Mutating a nanobody against a DUF7079 family protein

Target, a DUF7079 family protein from Pseudomonadota: MKSRDQQAPEPLTAERLEVWTVLSELFLDTELSDGDLRRIAANLRESPYAPAEIGRILRSEVMPAFGANLASVAGEWTPWSEDEVRAIMTRSLHGNRIARWFAAFFAWRMIREDWRRIEAMLE

Starting nanobody (VHH): QVQLVESGGGLVQAGGSLRLSCAASGFTSSIYIMAWYRQAPGKEREWVAAIFSIDNATRYADSVKGRFTISRDNAKNTVYLQMNSLKPEDTAVYYCNVFTMDEDYNYDDYWGQGTQVTVSA

Predicted complex (target, then binder):
Amino acid sequence: MKSRDQQAPEPLTAERLEVWTVLSELFLDTELSDGDLRRIAANLRESPYAPAEIGRILRSEVMPAFGANLASVAGEWTPWSEDEVRAIMTRSLHGNRIARWFAAFFAWRMIREDWRRIEAMLE
Amino acid sequence: QVQLVESGGGLVQAGGSLRLSCAASGFTSSIYIMAWYRQAPGKEREWVAAIFSIDNATRYADSVKGRFTISRDNAKNTVYLQMNSLKPEDTAVYYCNVFTMDEDYNYDDYWGQGTQVTVSA
Repeated sequence: MKSRDQQAPEPLTAERLEVWTVLSELFLDTELSDGDLRRIAANLRESPYAPAEIGRILRSEVMPAFGANLASVAGEWTPWSEDEVRAIMTRSLHGNRIARWFAAFFAWRMIREDWRRIEAMLE
Repeated sequence: QVQLVESGGGLVQAGGSLRLSCAASGFTSSIYIMAWYRQAPGKEREWVAAIFSIDNATRYADSVKGRFTISRDNAKNTVYLQMNSLKPEDTAVYYCNVFTMDEDYNYDDYWGQGTQVTVSA
């Protein structure tokens, strides 16, 4: 077998799914409080990933996936379940690259301020 | 420096047409989305249409589908918005926007100063 080692996303690990799930909270249709942001940062610090890698995971994986679902989160107050995140991410990572870039285009402006605040807490 | 200059706005009667242009200069990214946004008095800025630099793939807000067409001149980094069947509710300042991405997925965006479109009944 070839290219299975790092071509397909090893993101199906428990550790990656946990990071995806925490980051998905940035896409909830509700204002995140300072306490919410601190809790998110604390959860991300428990991951095995360095802060720079968490940033890359957000930008390259989560934003392209959850930008496409922004309308579906309207009025949603609770986080997505791990099963929901797994389904969304699996579909997105195998999806069309152009569609993923348009999704990131919409997502960036929605979450960039909250992410900057979380990122500062990781370092 | 990145500059985005919109033109083509004006006053038009309902049912009429206008063509907006946005000339972009000074950015070097090869992967980008060019878009139009609009802001009516007392309302939030809303997205109208977008075009992708690589494939010229397009997307439209539901409120303008079938009436507006986004296109670009590949050689000149100029984007156009052809607005047909204009309605009074299309009255707004229209903003050109460029969204760029680098190899590390670092994103930036740039905005023009806007051009007024006024559609009279």

The target site was helical, with a hydrophobic stretch (Ile98, Trp101, Phe102, Ala104, Phe105, Phe106, Trp108) alongside Arg59, Arg109 and Arg112. The starting binder covered the hydrophobic stretch with its CDRs and part of its framework, while CDR3 also reached the arginines. Residues are numbered sequentially along each chain, not by an antibody scheme. All structures and binding outcomes here were computed, not measured.

1. The Y32L variant was predicted to engage the target more strongly than the starting design did. In CDR1, Tyr32 had made no steady target contact, whereas Leu32 lay against target Trp101, which binder Ile31 stopped touching. Binder Trp47 also replaced Ile33 as a partner of target Phe102. The compact, branched leucine probably fitted the indole ring better than tyrosine had. This variant became the running best.

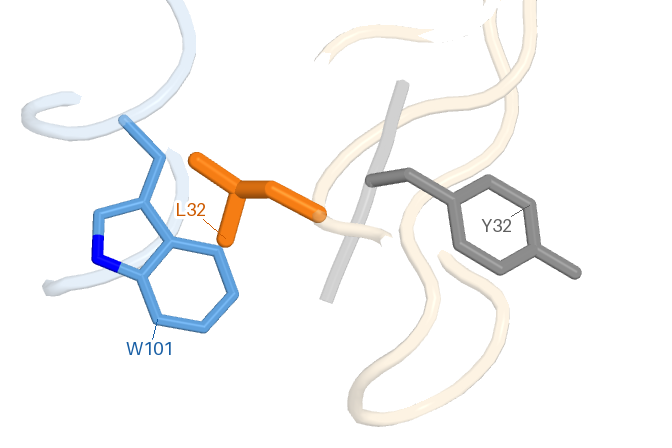
Y32L beside target Trp101, with the old side chain in gray, the new one in orange and the target residue in blue. Only one of the repeated predictions is pictured each time, with dashes for its possible hydrogen bonds; the discussion ignores those that don't recur across predictions.

2. Y107F likely made the binder neither tighter nor looser than the running best. Tyr107 in CDR3 had hydrogen-bonded to the backbone of target Arg59 and nestled against target Arg59, Met63, Ala104 and Trp108. Phenylalanine lost the hydrogen bond and traded Ala104 for target Trp101, keeping the other contacts. This suggested that the hydroxyl was dispensable while the ring remained. Tyr107 stayed.

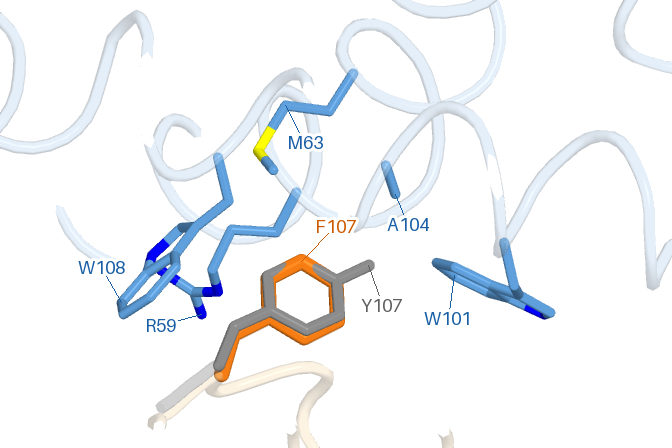
Y107F among target Arg59, Met63, Trp101, Ala104 and Trp108.

3. The predicted effect of binder mutation R59F was reduced engagement relative to the running best. The binder's own Arg59, in CDR2, had rested on target Phe102. Phenylalanine kept that contact and added target Ile98, and binder Ile33 regained Phe102. These added hydrophobic contacts did not explain the decline, and the mutation was dropped.

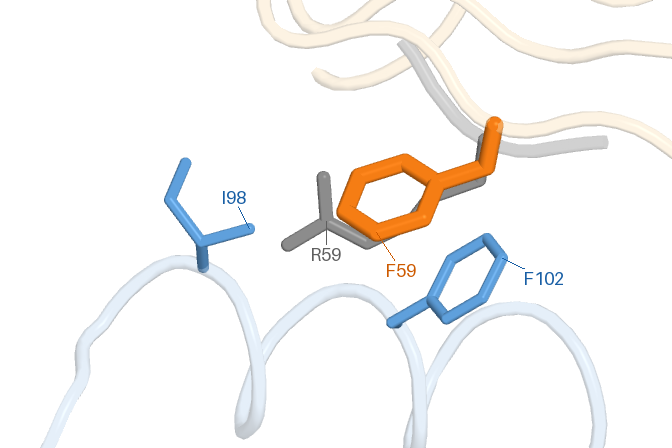
Binder mutation R59F with target Ile98 and Phe102.

4. With L32A applied to the running best, predicted binding went down. Alanine only grazed target Trp101, where leucine had packed against it. Binder Ile31 recovered its contact with that ring, apparently without making up for the shortened side chain. Leu32 was retained.

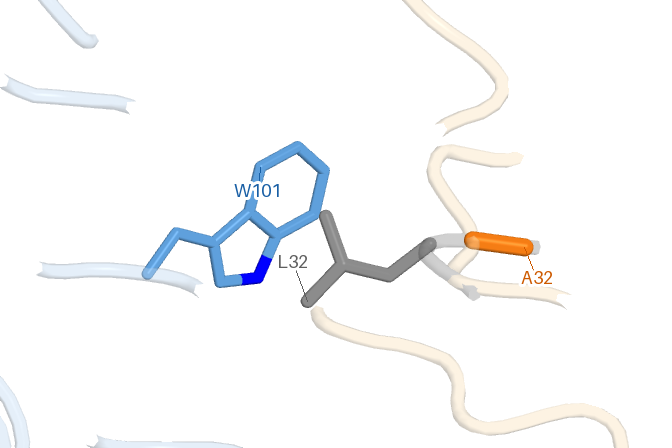
L32A next to target Trp101.

5. The I54S variant was predicted to engage the target about as strongly as the running best did. Ile54 in CDR2 had touched target Ile98 and Trp101, while the small, polar serine found no lasting partner. That packing therefore seemed to contribute little on balance. The running best was unchanged.

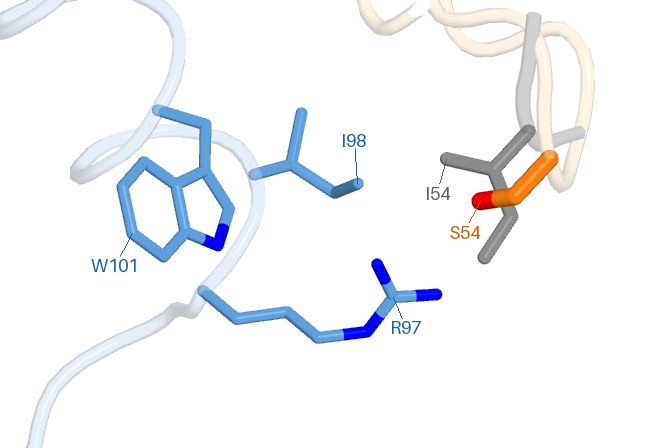
I54S near target Arg97, Ile98 and Trp101.

6. F52A was predicted to make a tighter binder than the running best. Phe52 in CDR2 had contacted target Ile98, Trp101 and Phe102, and alanine kept Ile98 and Phe102. Elsewhere, binder Ile33 gained target Phe102 and binder Ala50 gained target Phe105. Binder Trp47 left Phe102, and binder Asp109 lost its salt bridge to target Arg112. Removing a bulky ring may have let neighboring residues settle against the target's aromatics. F52A was carried forward with Y32L.

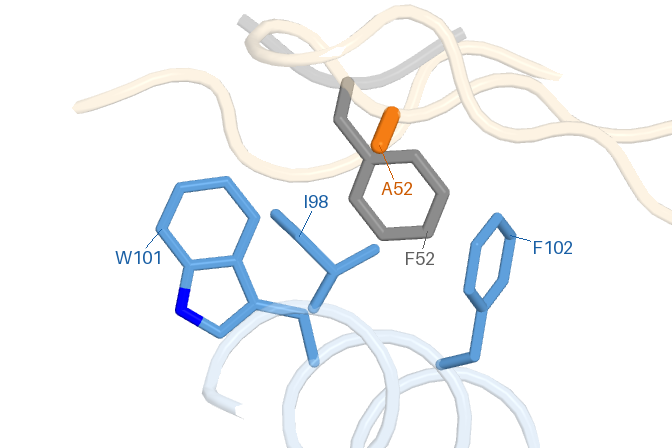
F52A facing target Ile98, Trp101 and Phe102.

7. Y105W left modelled engagement comparable to the running best. Both residues at this CDR3 position hydrogen-bonded through their backbone to target Arg59 and leaned on target Ser60. A backbone bond does not require a particular side chain, and the larger ring found no new partner. Tyr105 was kept.

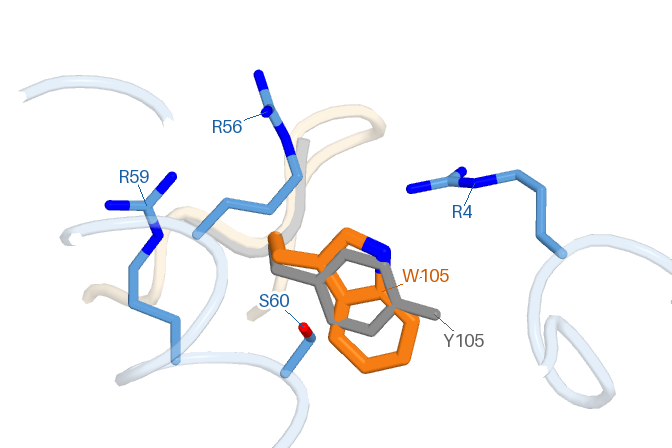
Y105W with target Arg4, Arg56, Arg59 and Ser60.

8. When F99H was applied, predicted binding fell far below that of the running best. Phe99 in CDR3 had sat against target Ala104, Phe105 and Trp108. Histidine held only Phe105, and binder Ala52 lost target Ile98. A smaller, more polar ring was probably a poor match for this hydrophobic patch. The mutation was discarded.

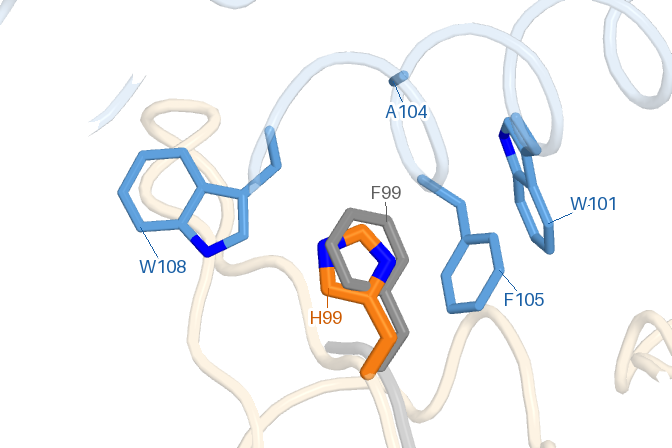
F99H among target Trp101, Ala104, Phe105 and Trp108.

9. The N106Y variant was computed to bind about as strongly as the running best. Asn106 in CDR3 had formed a hydrogen bond with target Arg59, and tyrosine packed against that residue instead. Arginine accommodates both polar and aromatic partners, so one interaction may have offset the other. Asn106 remained.

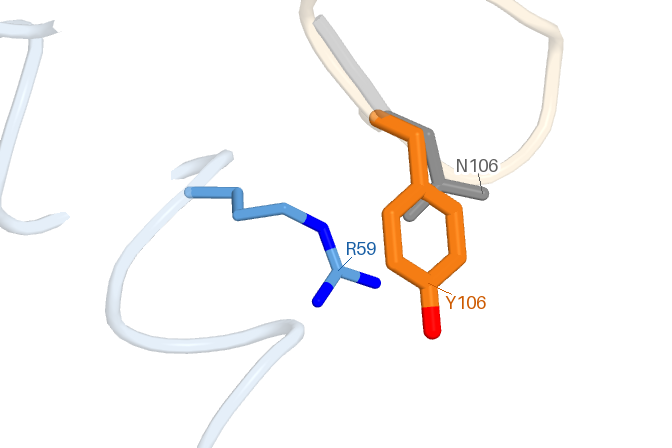
N106Y beside target Arg59.

10. L32Y was predicted to make a looser binder than the running best. The restored tyrosine scarcely reached target Trp101, leucine's packing partner. Binder Ile31 returned to Trp101 and binder Asp109 to target Arg112, while binder Ala52 lost target Ile98. The preference seen in round 1 thus held with F52A present, and Leu32 stayed.

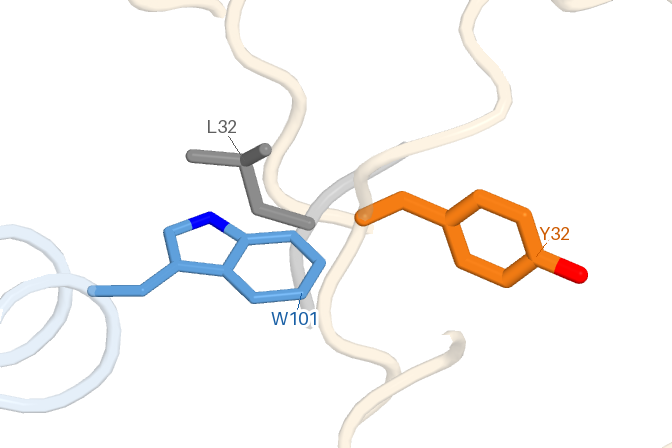
L32Y next to target Trp101.

11. The predicted effect of F99G was greatly reduced engagement relative to the running best. Glycine gave up the ring's packing with target Ala104, Phe105 and Trp108, leaving only a marginal touch on Phe105. Binder Tyr37, Trp47 and Ala50 also lost Phe105. Together with round 8, this suggested that Phe99 anchored the surrounding interface, and it was retained.

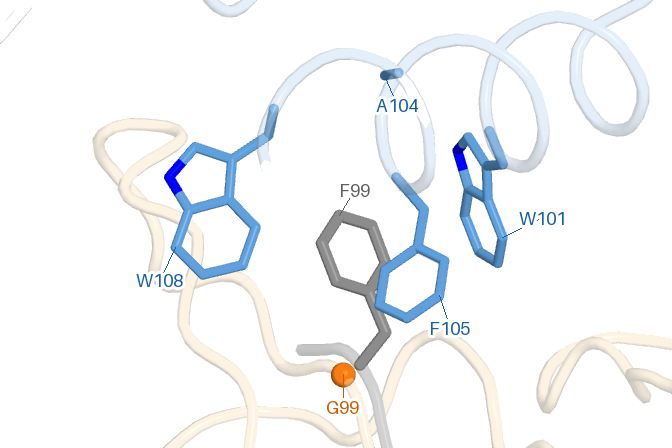
F99G with target Trp101, Ala104, Phe105 and Trp108.

12. With D108T applied, predicted binding stayed level with the running best. Asp108 in CDR3 had only brushed target Trp108, and threonine made no persistent contact, consistent with a peripheral position. A salt bridge appeared between binder Asp104 and target Arg56 without evident net benefit. The mutation was not carried forward.

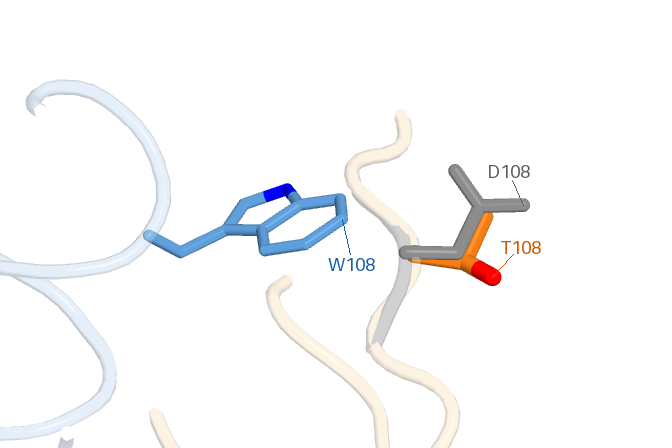
D108T near target Trp108.

13. The N97Q variant was predicted to engage the target about as strongly as the running best did. At the base of CDR3, asparagine and glutamine alike made only glancing contact with target Phe105 and Arg109. Lengthening the amide side chain by a methylene appeared to add nothing, and Asn97 was kept.

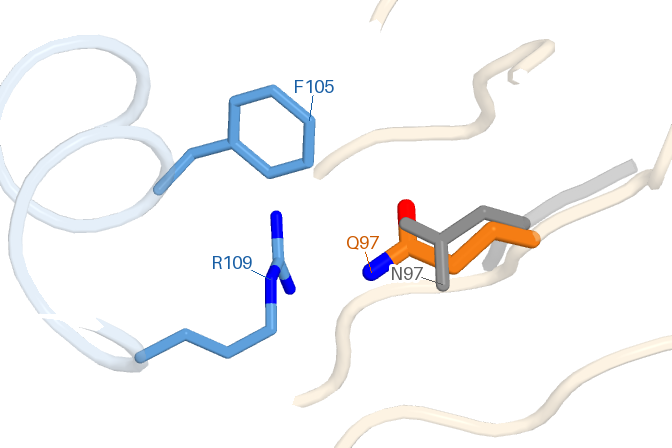
N97Q with target Phe105 and Arg109.

14. Y107R was predicted to make a far looser binder than the running best. Tyr107 had packed among target Arg59, Met63, Ala104 and Trp108 and bonded to the Arg59 backbone. The arginine variant could not be placed reliably on the target, so its contacts were unknown. Since phenylalanine had been tolerated, plausible causes were loss of the ring and a positive charge introduced near target Arg59. The mutation was dropped.

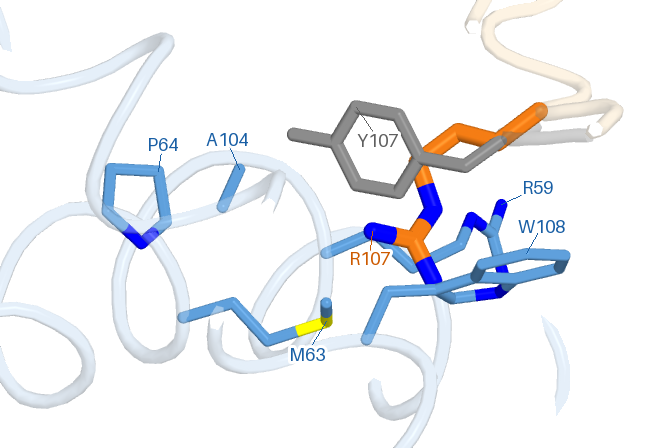
Y107R, laid onto the earlier design's pose, with target Arg59, Met63, Pro64, Ala104 and Trp108.

15. A35W improved predicted engagement relative to the running best. Ala35 in CDR1 had touched only target Phe105, whereas tryptophan spanned target Phe102, Phe105 and Phe106. Binder Ile33 and Trp47 lost Phe105, and binder Tyr37 lost its hydrogen bond to target Arg109. The broad indole probably covered the phenylalanine cluster well enough to outweigh those losses. The mutation was kept.

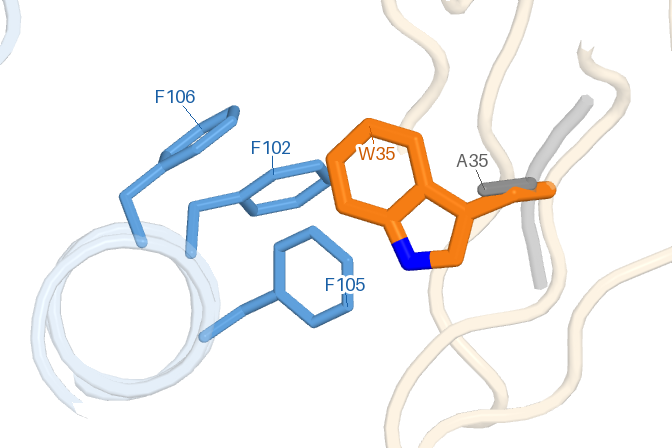
A35W facing target Phe102, Phe105 and Phe106.

The best design overall combined Y32L, A35W and F52A. It was predicted to bind far better than the starting nanobody, and its interface was modelled with confidence.

Final sequence: QVQLVESGGGLVQAGGSLRLSCAASGFTSSILIMWWYRQAPGKEREWVAAIASIDNATRYADSVKGRFTISRDNAKNTVYLQMNSLKPEDTAVYYCNVFTMDEDYNYDDYWGQGTQVTVSA

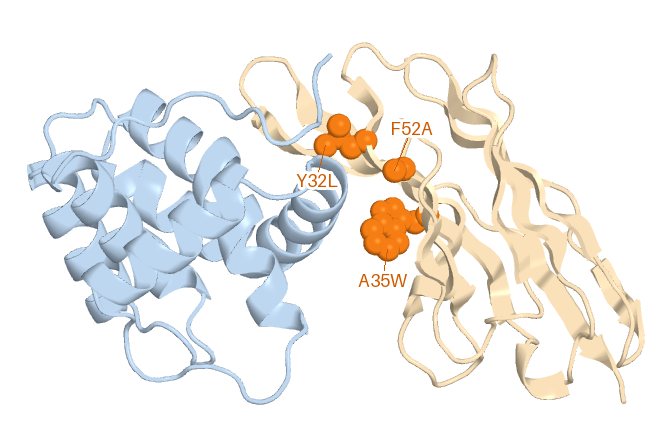
The final complex, with the target in pale blue, the binder in pale orange and the side chains changed by Y32L, A35W and F52A as orange spheres.

Overall, the predictions favored hydrophobic side chains sized to fit the target's aromatic surface. Binder position 32 did best with leucine against target Trp101, and position 35 with tryptophan across target Phe102, Phe105 and Phe106. Position 52, beside target Ile98, did better with alanine than with phenylalanine. In CDR3, the predictions favored Phe99 against target Phe105 and Trp108, and tyrosine or phenylalanine at 107 against target Arg59, Met63 and Trp108. The final model also retained CDR3 hydrogen bonds to target Arg59 and a salt bridge from binder Asp109 to target Arg109, although Asp109 itself was never mutated.

The substitutions tried at binder positions 54, 97, 105, 106 and 108 made little predicted difference. The choices to avoid, by these predictions, were alanine or tyrosine at binder position 32, phenylalanine at 59 and, above all, histidine or glycine at 99 and arginine at 107.